Researcher: The binder covers a surface of an NAD(P)H-dependent oxidoreductase from a Verrucomicrobiota bacterium, made of short stretches of helix and their neighbouring loops. Our starting design is a helical minibinder of 73 residues.

Target: MCYFHAISGSPSTLSRNSFLLQWLEQRLAPYDIGLRSTHAIELQPFKSGASDRLTDLINTVRDAQAILLITPVPSEDWAGCMKTLLQFLPAGALQYRPLLLIGTGGNIDELPNLERSLDRELTRLNGRLALSSIHIGPKNWVFSTSRSPWLTAGTELRLHRALNQLHSLALEPVTVS

Starting binder: SREARRIYRILRRIAHEVETTDLSPDEKRGQFRRTIRRLQRLFEEAGEDYPLRDAIVDAIFFVVHRLNALEAQ

Folding the sequences together gives this model.
């Protein structure tokens, strides 16, 4: 079964990233592409079952058609969850898969700092950001008391276009030699 | 730590009220909705204080999660 794998660097599984992951899964379904997700906070070394979950992550990432990295831009503490998880992956684990980085929170001006903060780990993993990174800051959400939050129309359009491009890149032949 | 302490106090109060009061589901929903409206007003007033805006967004998602859980029973 074809699927993309999303890694969330949020320090909470009840954050805006959980709603974003649901939105992404629904938008991939028409392509017959599943979405698998890993929350970096759940792979902390002190948690029960963390070794088994890391093994599962390595296996599922290996077979994913594309990788989504979804992590906060502005928090030193929040970025650490993503960096820590990436440090546990074996060298080359992301090779040949197109990557999309989604930076959450803060100001869009912080997105380049996030990209730089991940550069060392992504280089070791042979991961290349295949598309321009997307920023989803606090102003990209719409809230009401009568329904679940949703993304602004402009944000949805950017994400939809990025997913189309990611899908097209995932279909391209890969040169292994 | 300035306006973020206000958000933290709002969340602590809501958690305490839900845990220690014998409110009906309708009364809890009312409290959650009032809290969301208060947070939305603070969001509109936050200007370019992005740390505050993020704290408010996280607070809204926290309350919305509890409201959705209550409605799912």
């Amino acid at each position: 079964m074809c699927y993309f794998h999303a890694i969330s660097g949020s320090p909470s599984t009840l954050s805006r990233n959980s709603f974003l992951l649901q939105w992404l899964e629904q938008r991939l379904a028409p392509y017959d592409i599943g979405l698998r997700s890993t929350h970096a906070i759940e792979l902390q070394p002190f948690k029960s079952g963390a070794s088994d979950r890391l093994t599962d992550l390595i296996n599922t990432v290996r077979d994913a058609q594309a990788i989504l990295l979804i992590t906060p831009v502005p928090s030193e503490d929040w970025a650490g969850c993503m960096k820590t998880l990436l440090q546990f992956l074996p060298a080359g684990a992301l090779q040949y898969r197109p990557l999309l980085l989604i930076g959450t929170g803060g100001n869009i001006d912080e997105l380049p700092n996030l990209e730089r903060s991940l550069d060392r780990e992504l280089t070791r993993l042979n991961g290349r950001l295949a598309l321009s990174s997307i920023h989803i800051g606090p102003k990209n959400w719409v809230f009401s008391t009568s329904r679940s939050p949703w993304l602004t129309a402009g944000t949805e359009l950017r994400l939809h276009r990025a997913l189309n491009q990611l899908h097209s890149l995932a279909l391209e032949p890969v040169t292994v030699s | 730590s300035r306006e973020a302490r206000r958000i933290y106090r709002i969340l602590r109060r809501i958690a305490h009220e839900v845990e220690t009061t014998d409110l009906s589901p309708d009364e809890k929903r009312g409290q959650f909705r009032r809290t969301i409206r208060r947070l939305q007003r603070l969001f509109e007033e936050a200007g370019e204080d992005y740390p505050l805006r993020d704290a408010i967004v996280d607070a809204i998602f926290f309350v919305v999660h509890r409201l959705n859980a209550l409605e799912a029973q």

How does it sit there?

Modeller: Its second and third helices lie across the target's L14 to F19, G105 to N107 and P138 to P149. All structures and binding effects here come from computation, not measurement. Each round is compared with the parent, the best design up to that point.

Researcher: Round 1 is R53L. The binder's R53, in helix 3, lies against target P138 and K139. What happens?

Modeller: Predicted affinity increases, and this becomes the parent. L53 keeps the P138 contact, and binder V64 now reaches target F19. Leucine probably helps by removing a positive charge beside K139 while still covering the nonpolar proline ring.

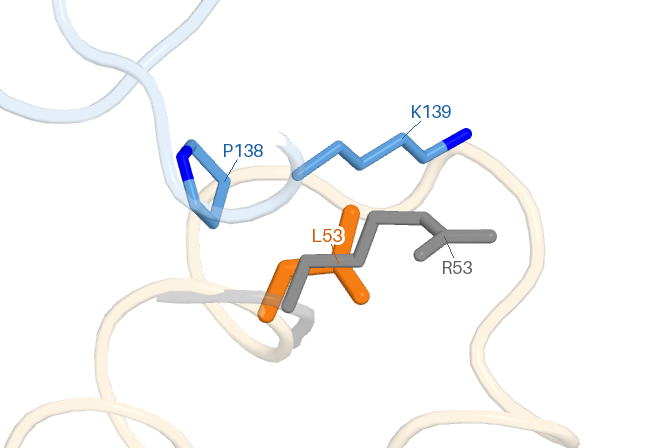
R53L beside target P138 and K139, with the old side chain gray, the new one orange and target residues blue. These views use one predicted model apiece and draw its polar contacts as dashes; some don't hold up in repeat predictions, and the text doesn't count them.

Researcher: Round 2 is D54H. In helix 3, D54 forms a salt bridge and a backbone hydrogen bond with target R16, hydrogen-bonds to the G106 backbone, and touches G105 and P138.

Modeller: Predicted affinity decreases sharply, so D54 stays. Histidine hydrogen-bonds to target R16 and E76, but the salt bridge and glycine contacts vanish, and binder Y50 leaves P138. A small, negative side chain seems to suit this spot much better than a mostly neutral ring.

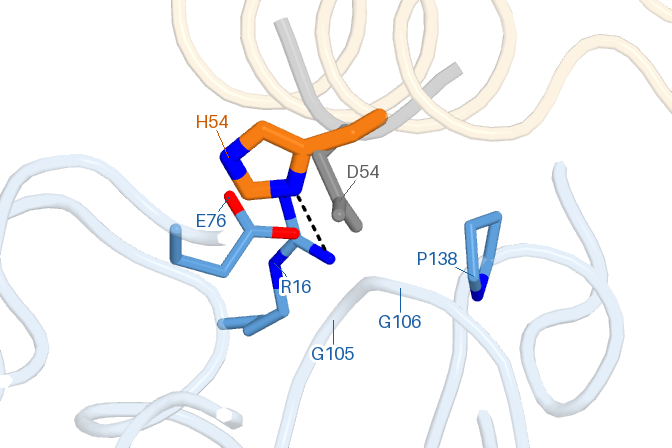
D54H with target R16, E76, G105, G106 and P138.

Researcher: Round 3 tries N68Q, late in helix 3, where the parent's asparagine only grazes target F19 and S148.

Modeller: Predicted affinity is essentially unchanged, and the parent stands. Glutamine hydrogen-bonds to S148, but a bond at the rim may gain little over bonding to water.

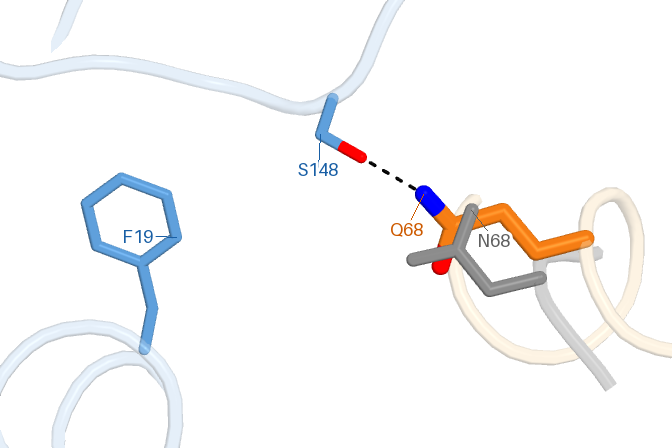
N68Q with target F19 and S148.

Researcher: Round 4 combines F43K, E48R, D54N and F61M. F43 rests on target P138 and K139, E48 pairs with K139, and D54 with R16. F61 sits among target S15, R16, F19, W141, F143 and P149.

Modeller: There is a large decrease in predicted affinity, and none is kept. The binder cannot be placed reliably, so I can't describe new contacts. Plausibly it suffers from losing two acidic partners and two aromatic rings while adding positive charge near K139, but no single substitution can be blamed.

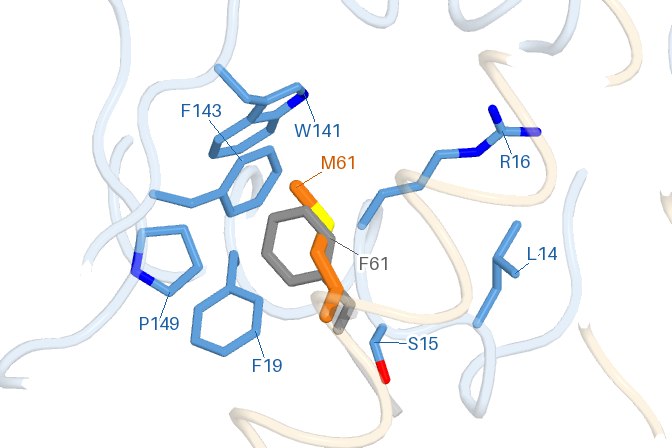
F61M with target L14, S15, R16, F19, W141, F143 and P149.

Researcher: Round 5 brings Q40M, E48N, V57A and H65V. Q40 touches target F143 and hydrogen-bonds to its backbone, while E48 has that K139 salt bridge. V57 meets target R16, P138 and F143, and H65 touches F19 and L14, bonding to the L14 backbone.

Modeller: Predicted affinity increases, and all four enter the parent. M40 lies along target F143 and S144, N48 hydrogen-bonds to K139, A57 keeps R16 and F143, and V65 just brushes S15 and F19. Binder F43 gains F143, and Y50 and L53 gain K139, although D54 loses its backbone bond to R16 and V64 leaves F19. The helices may settle better around F143 and K139, but the credit belongs to the set.

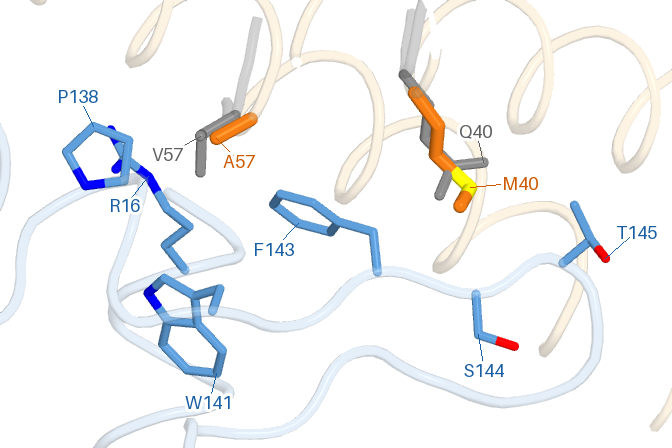
V57A and Q40M with target R16, P138, W141, F143, S144 and T145.

Researcher: What about A57S in round 6? That alanine touches target R16 and F143.

Modeller: It leaves predicted affinity about level, so alanine remains. Serine keeps F143 and loses R16, while binder V65 touches target F19 more steadily. Serine is probably tolerated because it is nearly as small.

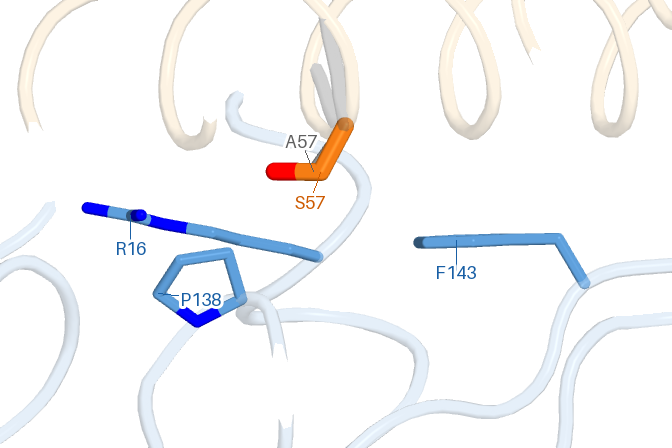
A57S with target R16, P138 and F143.

Researcher: Round 7 has I36V, Y50S, I60M and V65A. I36 touches target T145, Y50 spans G106, N107, P138 and K139, I60 meets F143, and V65 skims S15 and F19.

Modeller: Predicted affinity decreases, and the set is dropped. V36 and M60 keep their partners, but S50 reaches only G106 and A65 makes no lasting contact. Binder A57 loses both its contacts, though D54 regains its backbone bond to R16. Losing tyrosine's broad ring is a likely cause, but this round doesn't isolate it.

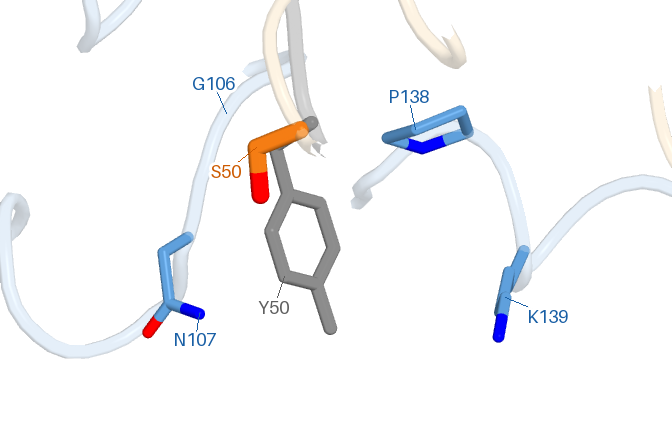
Y50S with target G106, N107, P138 and K139.

Researcher: Round 8 pairs M40E with A59L. M40, in helix 2, lies against target F143 and S144, while A59 is off the interface.

Modeller: Predicted affinity hardly moves, and neither is adopted. E40 still touches F143 and hydrogen-bonds to the S144 backbone, L59 stays clear of the target, and binder A57 loses F143. Glutamine, methionine and glutamate all reach F143, so length may matter more here than the group at the tip.

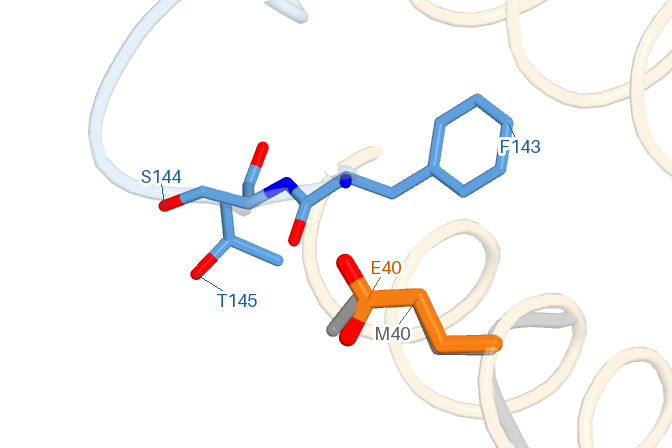
M40E with target F143, S144 and T145.

Researcher: Round 9 returns to N68Q. In the present parent, N68 hydrogen-bonds to target S148.

Modeller: Again predicted affinity holds steady, and N68 stays. Glutamine makes the same bond, so either amide seems to serve.

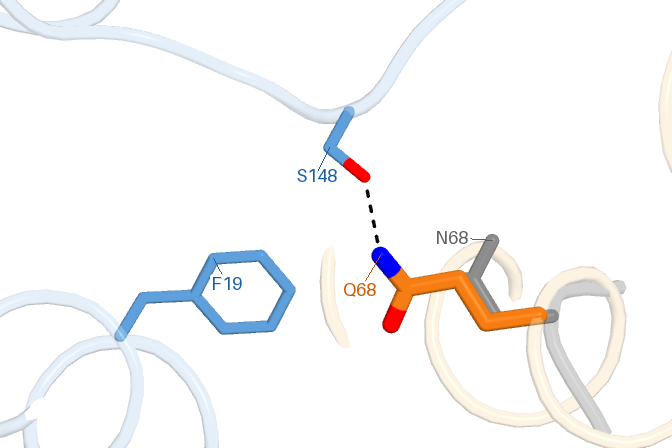
N68Q with target F19 and S148.

Researcher: Round 10 is F61Q. The ring, midway along helix 3, touches target S15, R16, F19, W141, F143 and P149.

Modeller: Predicted affinity decreases steeply, so F61 is retained. Glutamine keeps S15, F19 and P149 but loses R16, W141 and F143. This largely hydrophobic pocket probably favors a broad nonpolar ring, whereas an amide fills it poorly and is costly to take out of water.

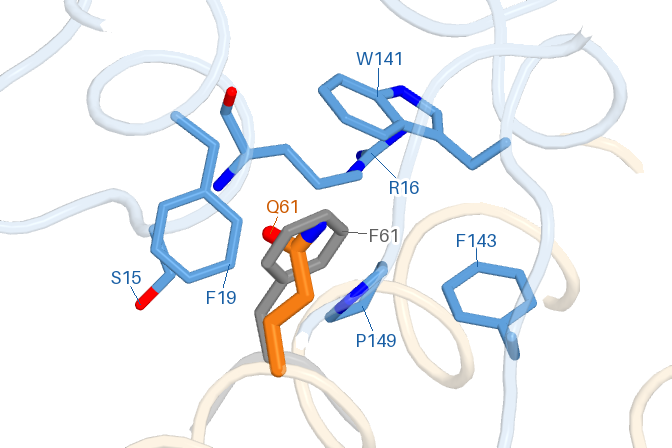
F61Q with target S15, R16, F19, W141, F143 and P149.

Researcher: Round 11 changes its neighbour, with F62L. F62 has no consistent contact with the target.

Modeller: No real change in predicted affinity follows, and the parent is kept. Leucine only brushes target L14, presumably too lightly to matter.

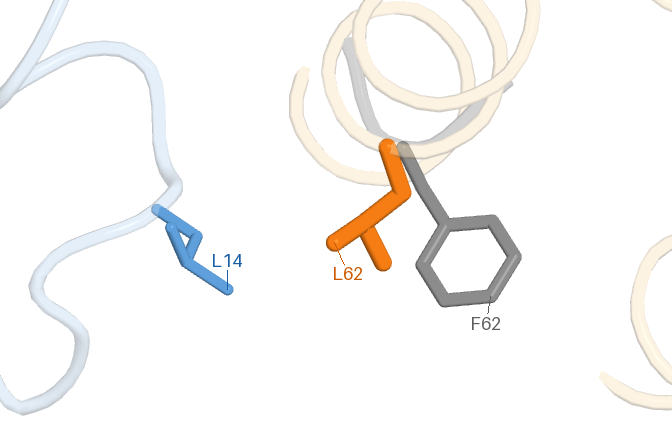
F62L with target L14.

Researcher: Round 12 combines L11A, in helix 1, with F62L. Neither original residue reliably touches the target.

Modeller: Predicted affinity increases, and the pair is carried forward. A11 remains away from the target, and L62 grazes target S15. Since F62L alone was neutral, the gain points to L11A, by itself or in combination. The contacts don't explain it, though a shift in how the binder's helices fit together is conceivable.

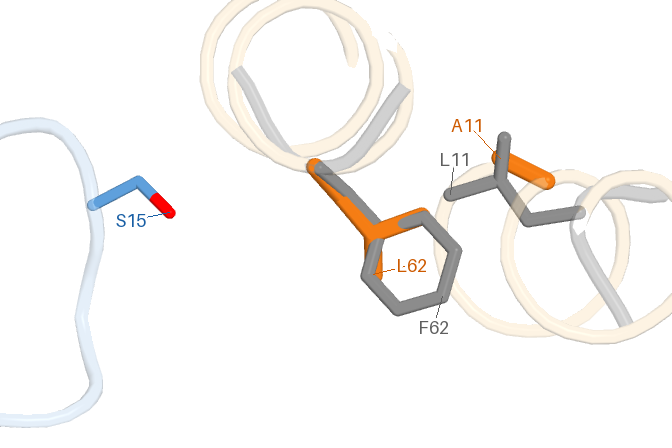
F62L and L11A, with target S15.

Researcher: Round 13 reverses a charge with R33E. In helix 2, R33 hydrogen-bonds to the backbone of target T145.

Modeller: Predicted affinity stays much the same, and R33 remains. Glutamate loses the bond and only skims T145, suggesting that this peripheral link contributes little.

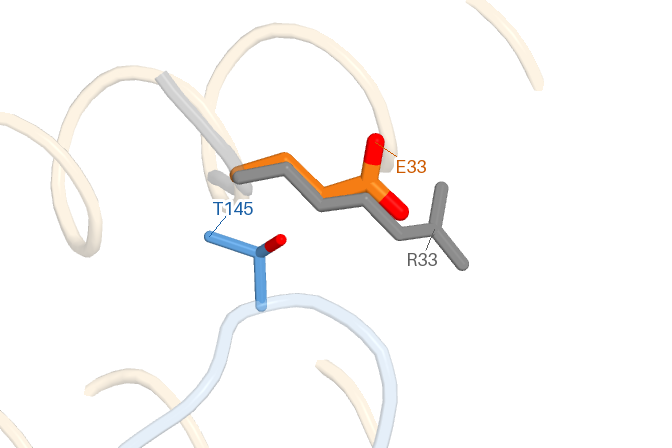
R33E with target T145.

Researcher: Round 14 is A57L, replacing the alanine against target R16 and F143.

Modeller: Here predicted affinity decreases, so the parent keeps alanine. Leucine adds target P138 and W141, and binder D54 recovers its backbone bond to R16, but F61 loses F143. The extra bulk may crowd the pocket F61 uses. That would fit serine being tolerated and alanine replacing valine in a favorable set.

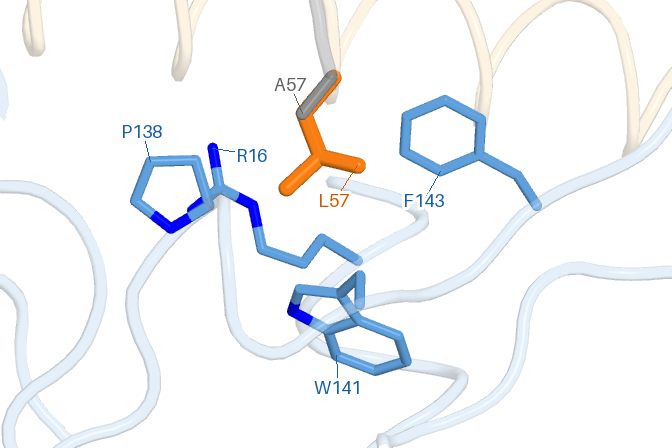
A57L with target R16, P138, W141 and F143.

Researcher: Round 15 joins N48H and L53F. N48, in the loop between helices 2 and 3, hydrogen-bonds to target K139, and L53 touches P138 and K139.

Modeller: The result is a decrease in predicted affinity, and both are discarded. H48 disengages from the target, while F53 keeps both partners. Binder G47 loses its backbone bond to K139, and Y50 loses P138 and K139, despite added contacts from F43, A57 and V65. The arrangement around K139 appears disturbed, but either substitution could be responsible.

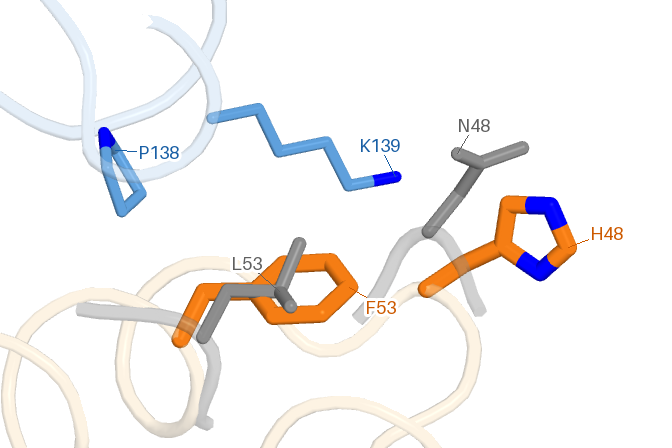
L53F and N48H with target P138 and K139.

Researcher: Which design comes out best overall?

Modeller: The one from round 12, carrying L11A, Q40M, E48N, R53L, V57A, F62L and H65V. Its predicted affinity is far above the starting design's, and its interface is modelled with confidence.

Final binder: SREARRIYRIARRIAHEVETTDLSPDEKRGQFRRTIRRLMRLFEEAGNDYPLLDAIADAIFLVVVRLNALEAQ

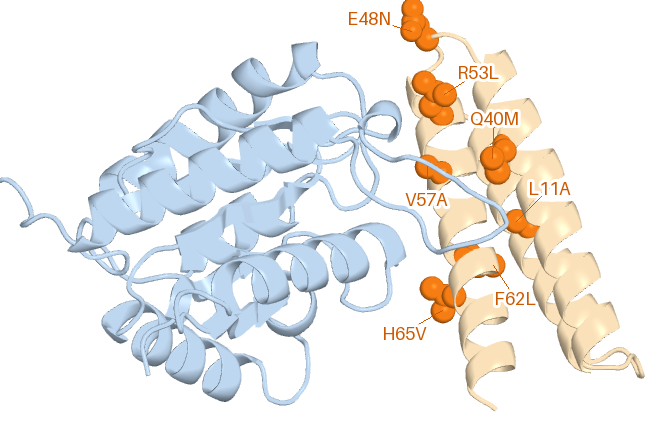
The final complex, with the target pale blue, the binder pale orange and side chains that differ from the start as orange spheres.

Researcher: So what does this target want from a binder?

Modeller: The predictions most clearly favor an aromatic ring at binder position 61, in the pocket lined by target F19, W141, F143 and P149, and aspartate at 54, pairing with target R16 and bonding to the G106 backbone. Binder D58 also pairs with R16, though it was never varied. Between them, position 57 does best small.

Around target P138 and K139, they favor leucine over arginine at 53. With less certainty, since these changed only in groups, they support F43, Y50 and a hydrogen-bond acceptor at 48. Long side chains at 40 and 60 cover target F143, while rim positions 33, 62 and 68 tolerate the alternatives tried.

They argue against positive charge beside K139, bulk at 57, a polar amide at 61 and giving up the acid at 54. Extra contacts alone do not ensure higher predicted affinity, especially when existing ones are displaced.